Side-chain substitutions in a minibinder against a bacterial aldolase

The target is bacterial 2-dehydro-3-deoxy-phosphogluconate aldolase, an enzyme of sugar breakdown. Its site is a patch of helices and loops that includes the N-terminus and mixes acidic side chains, hydrophobic groups and exposed backbone.

Target sequence: MFPTELQTKLKETAIIAVLVIDDAKRAVPLAKCLLRGGVDAIELTLRTDAALDALRAIRQEVPEMLAGIGTILTTQQIDEVVAAEAAFGVAPGLNRRIVEYAQDKGLPFGPGIATPSDIEQGLELGCQTLKFFPAETSGGLSHLKSMAGPYPHLGIDFIPLGGLNAQNMESYVASPLISAIGGSWIAKRDLIAASNWDQIEANAREARQIVTATRG

Starting binder sequence: GLSEEERDEIIALRRLQQAYRNNVRNLRQVTERFVARFEGLIATGEGGSPDLIRSIEQYQQLQLRNLDERHPRRQREIREESRERERERRRRQ

The two are predicted to dock like this:
Amino acid sequence: MFPTELQTKLKETAIIAVLVIDDAKRAVPLAKCLLRGGVDAIELTLRTDAALDALRAIRQEVPEMLAGIGTILTTQQIDEVVAAEAAFGVAPGLNRRIVEYAQDKGLPFGPGIATPSDIEQGLELGCQTLKFFPAETSGGLSHLKSMAGPYPHLGIDFIPLGGLNAQNMESYVASPLISAIGGSWIAKRDLIAASNWDQIEANAREARQIVTATRG
Amino acid sequence: GLSEEERDEIIALRRLQQAYRNNVRNLRQVTERFVARFEGLIATGEGGSPDLIRSIEQYQQLQLRNLDERHPRRQREIREESRERERERRRRQ
Repeated sequence: MFPTELQTKLKETAIIAVLVIDDAKRAVPLAKCLLRGGVDAIELTLRTDAALDALRAIRQEVPEMLAGIGTILTTQQIDEVVAAEAAFGVAPGLNRRIVEYAQDKGLPFGPGIATPSDIEQGLELGCQTLKFFPAETSGGLSHLKSMAGPYPHLGIDFIPLGGLNAQNMESYVASPLISAIGGSWIAKRDLIAASNWDQIEANAREARQIVTATRG
Repeated sequence: GLSEEERDEIIALRRLQQAYRNNVRNLRQVTERFVARFEGLIATGEGGSPDLIRSIEQYQQLQLRNLDERHPRRQREIREESRERERERRRRQ
């Protein structure tokens, strides 16, 4: 479950850069250029062997970065993520066993949802922060608003991911349903591999400017 | 004293108890915040209802029950893992 302090931090930052890192040596320069652009929250995906080493390096060298782990699918991965001191975990879907295990290990955890049934299962489990994934191909903000209509009194926030970019992020950011948006476009895998920190910083700055113009 | 398996078990059970306490606190804090919000809306006539407050409280009880029902199962799983590792160690000796 997300403690209130973490929920507040996510709403304040409003942007989570979603990262695929092939080489942990790039983790600290990447985190620093994101911060320079005004992005202070990340989700490192467990798609590569480097993700946990990258997390450890960022935790040690860039402690001001709010660093979570994405694509958590197994209880063994939860154990590894907790040992690496991730600030939070997320998954693309909702698996009750994984959510319960994360809660029992003290990992703040946001399961992925795309349907009303997913939202109800997340609520039953005590989840207040839910990842809406994949956002654009599931019908986008319009679909999310329709699904969330029955539940506003139960105090849930959504983090959309999938198909977001600088051109469509504003409507999500403006919605009171949205805690923070997730996006891989800010720091694409290719840009990281090329150490193109200038482009990543520019992308982060553009995203931050849109949030500031929208939320104040 | 304690074997590696026994030390790991004590640490795991302690961490489970801390997570349980934190989870209960987080569930209570959310409910208290939303109950207070809707009591305020009722008092000002801006919305809310006693039925919505009862729904929030009933949902908290469901969440707490689910947590309480699984806690002893998780304790048993931790203890069984410890016993299984001890049995494996003995087989290698």

The 93-residue binder meets this site with two helices. Each design makes one substitution in the template, meaning the best binder so far. All structures and binding effects here are computed rather than measured, so experiments could give different answers.

1. What does Y59L do in binder helix 2? Prediction: Predicted affinity falls sharply. Binder Tyr59 lies against target Leu123 and Leu154, and with leucine there the binder has no reliable modelled placement. Leucine is hydrophobic too, so the larger ring may supply reach that this particular sequence needs. The starting binder remains the template.

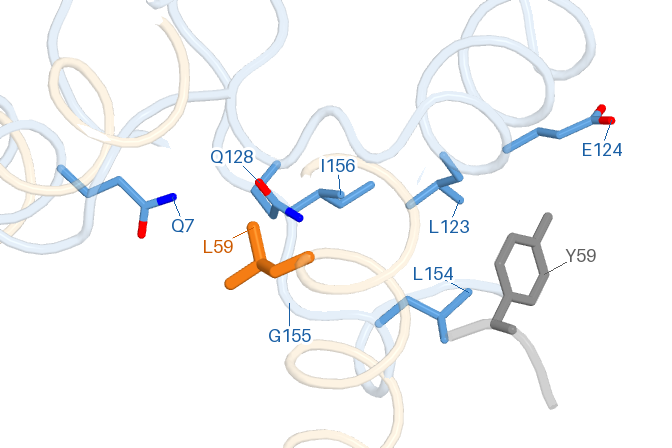
Y59L overlaid on the template pose near target Leu123, Glu124 and Leu154, with the old side chain gray, the new one orange and target residues blue. Here and below, any dashes link polar atoms that lie close in one sampled model; the text follows the consensus of the predictions, so the two can differ.

2. How does A19K in helix 1 affect binding? Prediction: The modelled interaction gets much weaker. Binder Ala19 sits against target Asp104. Lysine could in principle pair with that acid, but no convincing complex emerges, which suggests too little room for a long side chain. Alanine stays.

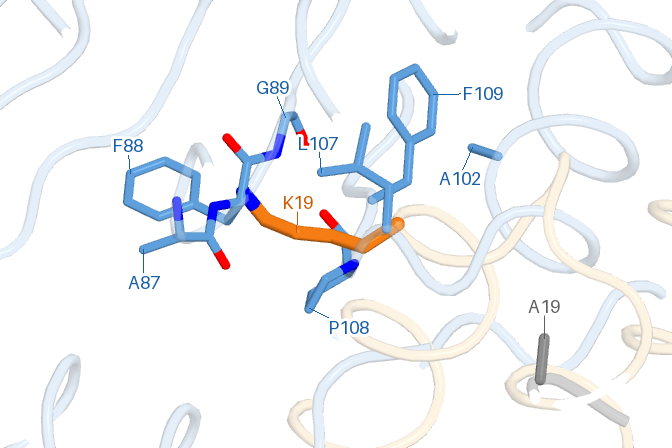
A19K overlaid on the template pose, with target Phe88, Ala102, Leu107 and Pro108.

3. What follows from F38Q in helix 1? Prediction: Predicted affinity rises. Binder Phe38 rests on target His153, whereas glutamine only grazes target Leu154. Elsewhere, binder Arg33 gains a hydrogen bond to target Thr4, and binder Phe34 leaves target Gly155. Trading a bulky ring for a flexible polar group may let the helix settle differently. F38Q enters the template.

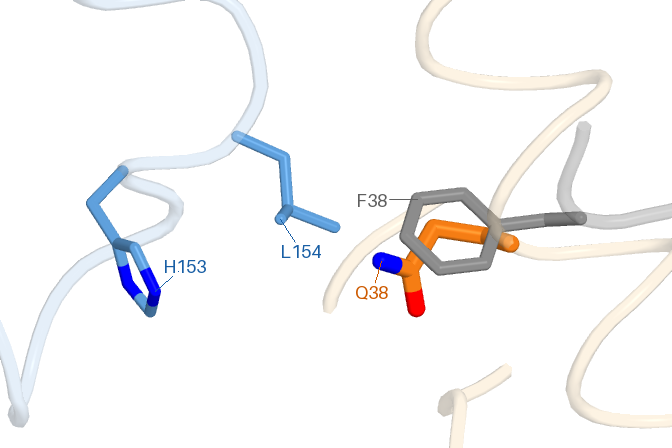
F38Q beside target His153 and Leu154.

4. What is the effect of R33H in helix 1? Prediction: This substitution is predicted to weaken binding greatly. Binder Arg33 donates a hydrogen bond to target Thr4, and the histidine variant cannot be placed with confidence. Histidine is shorter and usually uncharged, so it may be unable to make the same link. Arginine is retained.

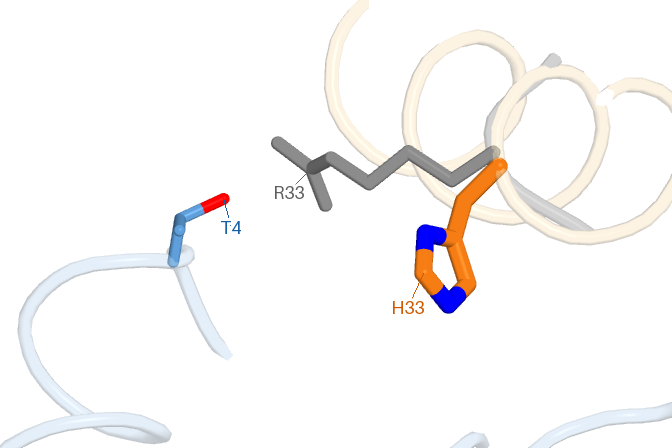
R33H with target Thr4.

5. How does L52V in helix 2 compare with the template? Prediction: Predicted binding is essentially unchanged. Binder Leu52 has no persistent target contact in this template. The smaller valine meets target His153, and binder Phe34 returns to target Gly155, but these added contacts bring no clear benefit. The template keeps leucine.

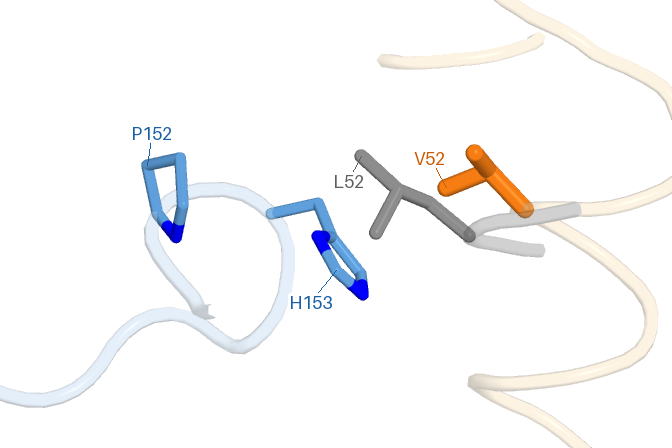
L52V near target Pro152 and His153.

6. What happens with N23F in helix 1? Prediction: There is a large decrease in predicted affinity. Binder Asn23 touches target Met1 and forms a hydrogen bond to the backbone of target Gln103. Phenylalanine cannot make that bond and needs more space, and either could explain why the variant finds no dependable position. Asparagine stays.

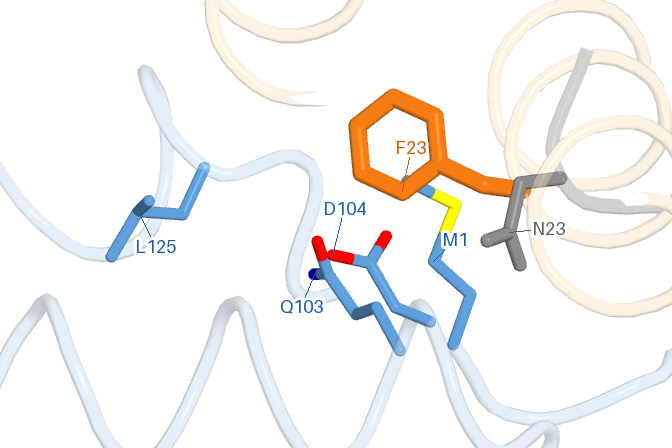
N23F overlaid on the template pose near target Met1, Gln103 and Asp104.

7. What does L16A do in helix 1? Prediction: Predicted binding is greatly reduced. Binder Leu16 leans on target Asp104, while alanine makes no lasting contact. Binder Arg74 also loses its salt bridge to that aspartate and ends up near the like charge of target Lys105. Binder Phe34 regains target Gly155, evidently without compensating. Some bulk at position 16 may keep this region aligned, and leucine is kept.

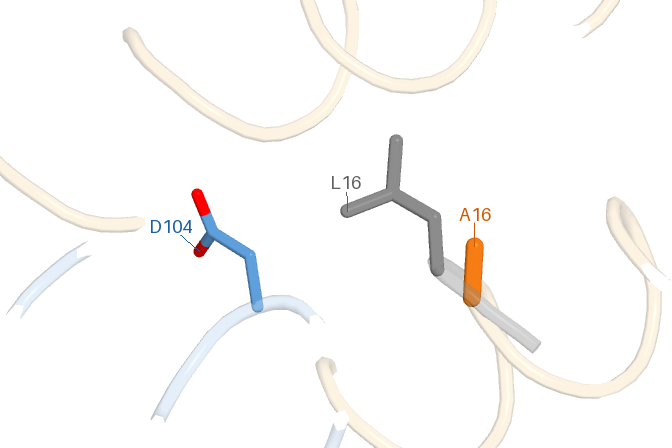
L16A beside target Asp104.

8. How does the interface respond to L62N in helix 2? Prediction: The modelled interaction becomes far weaker. Binder Leu62 lies along target Glu124, a contact that asparagine does not maintain. Binder Arg33 gains a hydrogen bond to target Gln7 and binder Phe34 meets target Gly155, but these do not offset the loss. Glutamate has a nonpolar stem, which probably suits a hydrophobic neighbor better than a short amide. Leucine stays.

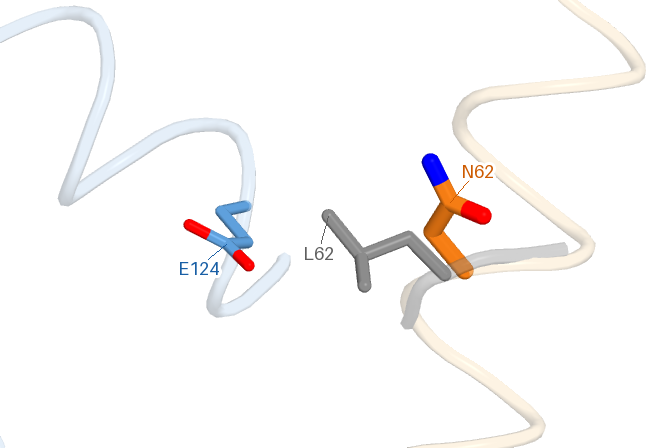
L62N next to target Glu124.

9. What comes of N23V in helix 1? Prediction: Predicted affinity falls steeply. No trustworthy complex is modelled once valine replaces the asparagine that contacts target Met1 and the Gln103 backbone. Valine is close to asparagine in size, so bulk alone is an unlikely explanation. Like phenylalanine, it lacks a hydrogen-bonding side chain, which points to the amide as the important feature. The template is unaltered.

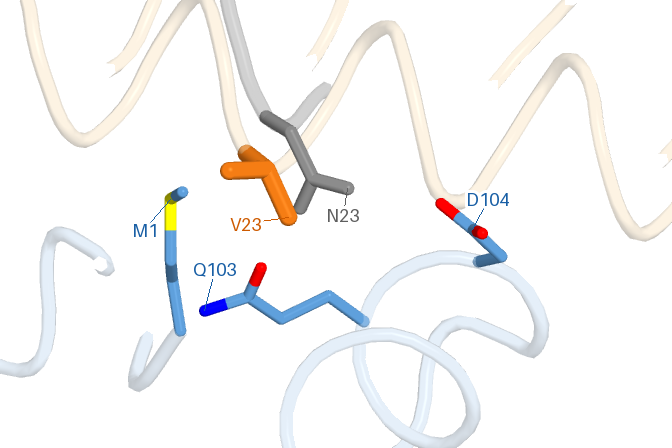
N23V overlaid on the template pose near target Met1, Gln103 and Asp104.

10. What does Y59L in helix 2 do in the current template? Prediction: It is predicted to strengthen binding. Binder Tyr59 here contacts target Leu123, Glu124 and Pro152, while leucine fits against target Leu123 and Leu154, a good hydrophobic match. Binder Arg33 adds a hydrogen bond to target Gln7, and binder Phe34 and Ile56 pick up target Gly155 and His153, respectively. Only F38Q separates this design from design 1, so the effect of Y59L depends on position 38, perhaps through a shift in how the helices sit. Y59L joins F38Q in the template.

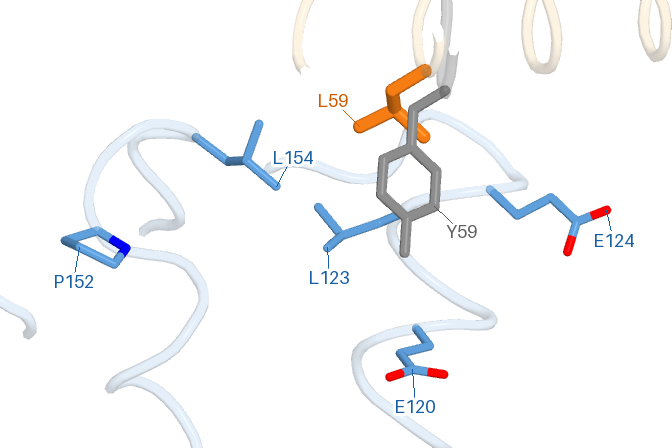
Y59L among target Leu123, Glu124, Pro152 and Leu154.

11. How does L27G in helix 1 fare? Prediction: Predicted affinity decreases by a wide margin. Binder Leu27 covers part of target Met1, and the glycine variant has no well-defined bound arrangement. Glycine removes the hydrophobic side chain and also tends to destabilize helices, so both effects may contribute. Leucine is retained.

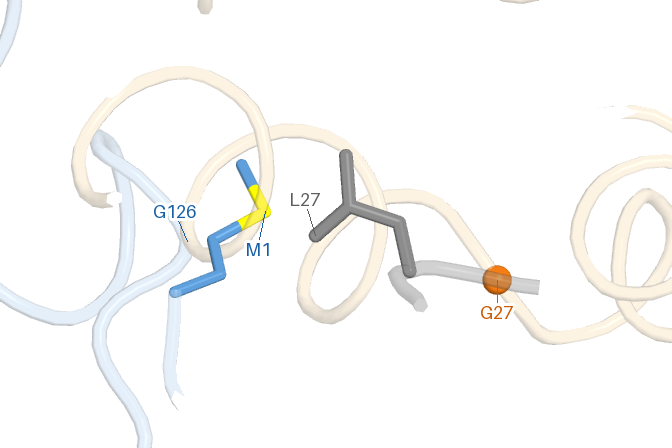
L27G overlaid on the template pose near target Met1 and Gly126.

12. What is the result of F34N in helix 1? Prediction: Predicted binding is improved. Binder Phe34 rests against target Leu154 and Gly155. Asparagine keeps the Leu154 contact and adds a hydrogen bond to that residue's backbone, while binder Asn26 comes against target Met1. The exposed backbone of this target loop seems to suit a small amide better than a ring. F34N is carried forward with F38Q and Y59L.

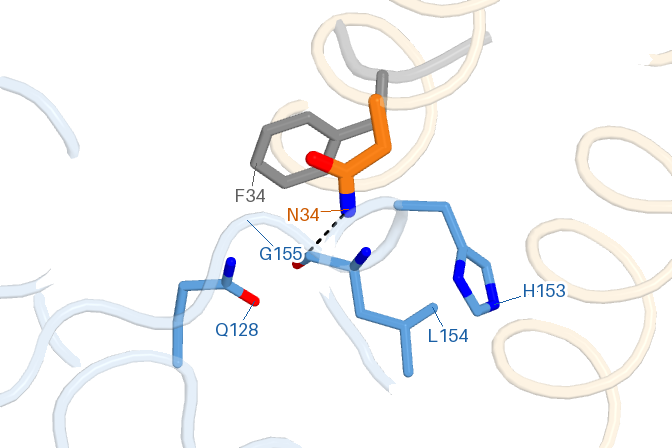
F34N with target Gln128, His153, Leu154 and Gly155.

13. How does I56L in helix 2 affect the complex? Prediction: Predicted affinity stays about level. Binder Ile56 contacts target His153, and leucine reaches both His153 and Leu154. Binder Leu59 meanwhile loses target Leu154, so the packing appears to be redistributed with little net gain. Isoleucine stays.

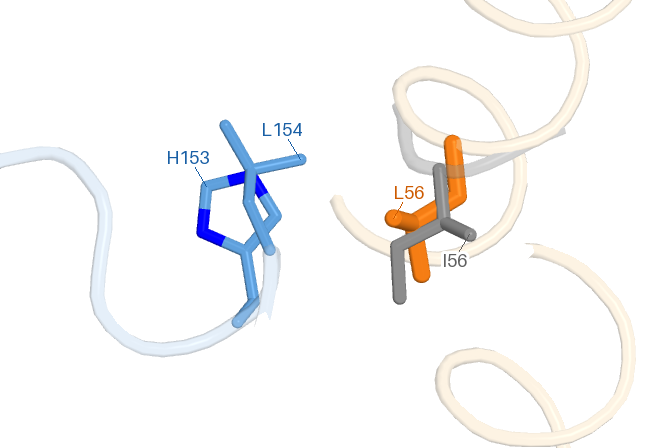
I56L beside target His153 and Leu154.

14. What follows from L27F in helix 1? Prediction: The modelled interaction is about as strong as before. Both side chains contact target Met1 and Gly126. Binder Asn23 shifts its packing from target Met1 to Gln103, and binder Leu67 also loses Met1. Together with L27G, this suggests that the position needs a hydrophobic side chain but gains nothing from a larger one. The template keeps leucine.

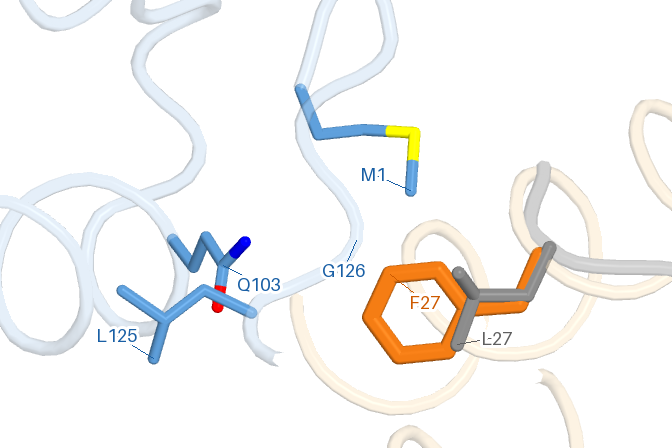
L27F near target Met1, Gln103 and Gly126.

15. What happens with R70F in helix 2? Prediction: Predicted affinity decreases. Binder Arg70 lies against target Glu100 and Asp104, forms salt bridges with both, and makes a hydrogen bond to target Gln103. Phenylalanine preserves only the packing, and the bond from binder Arg33 to target Thr4 also disappears. This acidic patch probably prefers a positive partner, and arginine is kept.

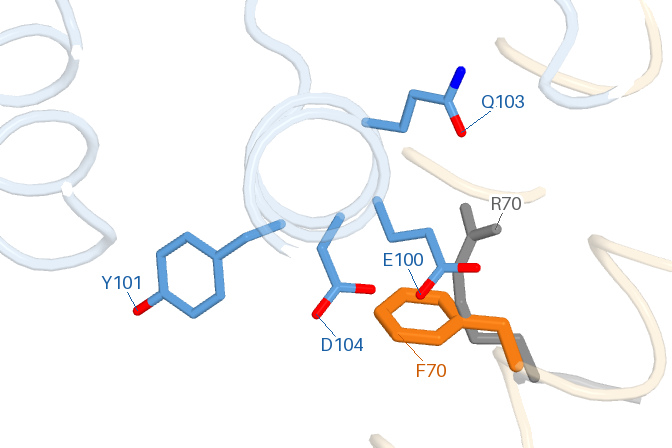
R70F with target Glu100, Tyr101, Gln103 and Asp104.

16. How does L16V in helix 1 compare with the template? Prediction: Predicted binding shows little change. Valine only brushes target Asp104, where leucine makes fuller contact, but binder Arg15 now meets target Val82 and Lys105. Unlike alanine in an earlier template, valine may retain enough bulk, or the new contacts may make up the difference. Leucine stays.

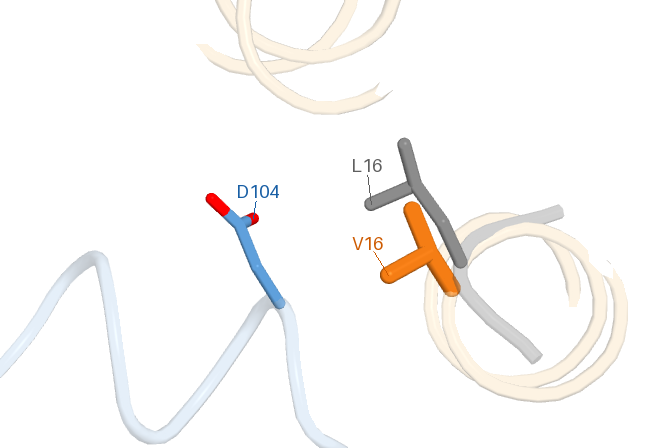
L16V beside target Asp104.

17. What is the effect of R37H in helix 1? Prediction: Predicted affinity holds roughly steady. Binder Arg37 only skims target His153 and Gly155, and histidine has no consistent contact, as fits a peripheral position. Binder Arg33 loses its hydrogen bond to target Thr4 at no clear cost, so that bond alone is unlikely to explain design 4. The substitution is not adopted.

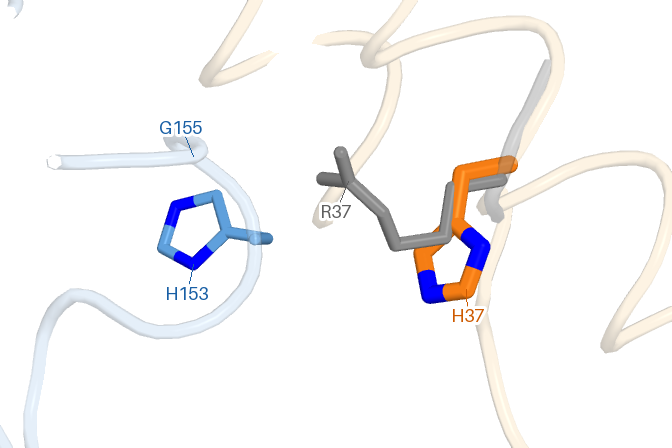
R37H near target His153 and Gly155.

18. What does L62I do in helix 2? Prediction: Predicted binding is much the same. Isoleucine preserves leucine's contact with target Glu124, which binder Leu59 now touches too. Set beside L62N, this suggests that hydrophobic character matters more here than the pattern of branching. The template keeps leucine.

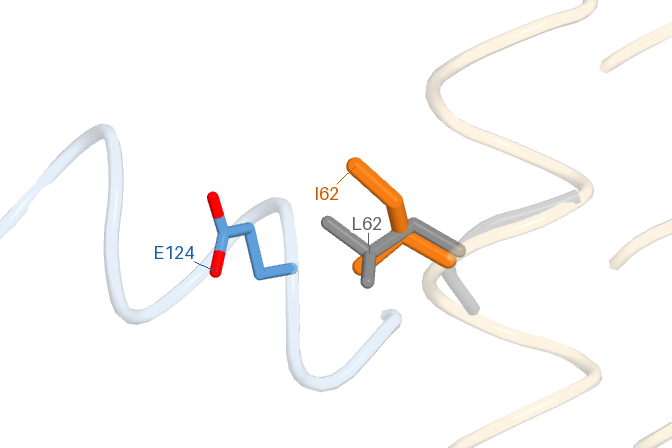
L62I next to target Glu124.

The best binder overall is design 12, which carries F34N, F38Q and Y59L. Its predicted binding is far stronger than that of the starting binder, and its interface is modelled with confidence.

Final binder sequence: GLSEEERDEIIALRRLQQAYRNNVRNLRQVTERNVARQEGLIATGEGGSPDLIRSIEQLQQLQLRNLDERHPRRQREIREESRERERERRRRQ

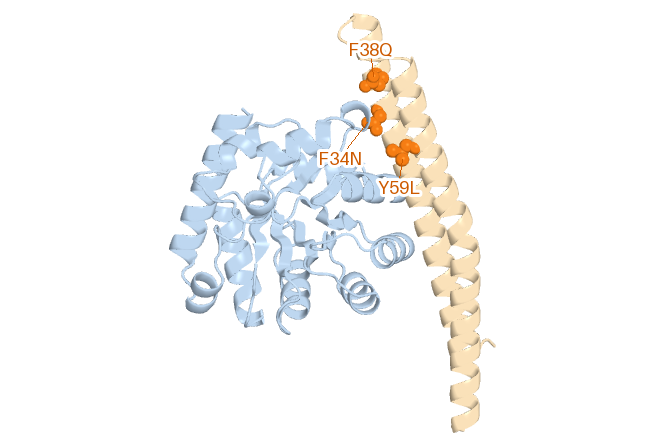
The whole final complex, with the target pale blue, the binder pale orange and the side chains changed by F34N, F38Q and Y59L as orange spheres.

At the target's acidic patch around Glu100 and Asp104, the predictions favor a binder with positively charged Arg70, small Ala19, and leucine or valine at position 16. Near target Met1, they favor leucine or phenylalanine at binder position 27, alongside binder Asn23, whose amide reaches the backbone of target Gln103. Binder Arg33, which bonds to target Thr4 and Gln7, is strongly preferred to histidine.

Across target Leu123, Glu124, His153 and Leu154, the predictions favor aliphatic side chains on binder helix 2: leucine or isoleucine at positions 56 and 62, and leucine at 59 once Gln38 is present. On binder helix 1, the amides Asn34 and Gln38 are preferred to phenylalanine beside the target's Leu154 loop. Binder Gln63 and Asn66 form hydrogen bonds to the backbone of target Leu123 and Glu124, though no design tests their importance.

The substitutions to avoid, by these predictions, are alanine at binder position 16, lysine at 19, nonpolar replacements at 23, glycine at 27, histidine at 33, asparagine at 62 and phenylalanine at 70. Leucine at 59 is also disfavored while Phe38 remains, so those two binder positions are best chosen together.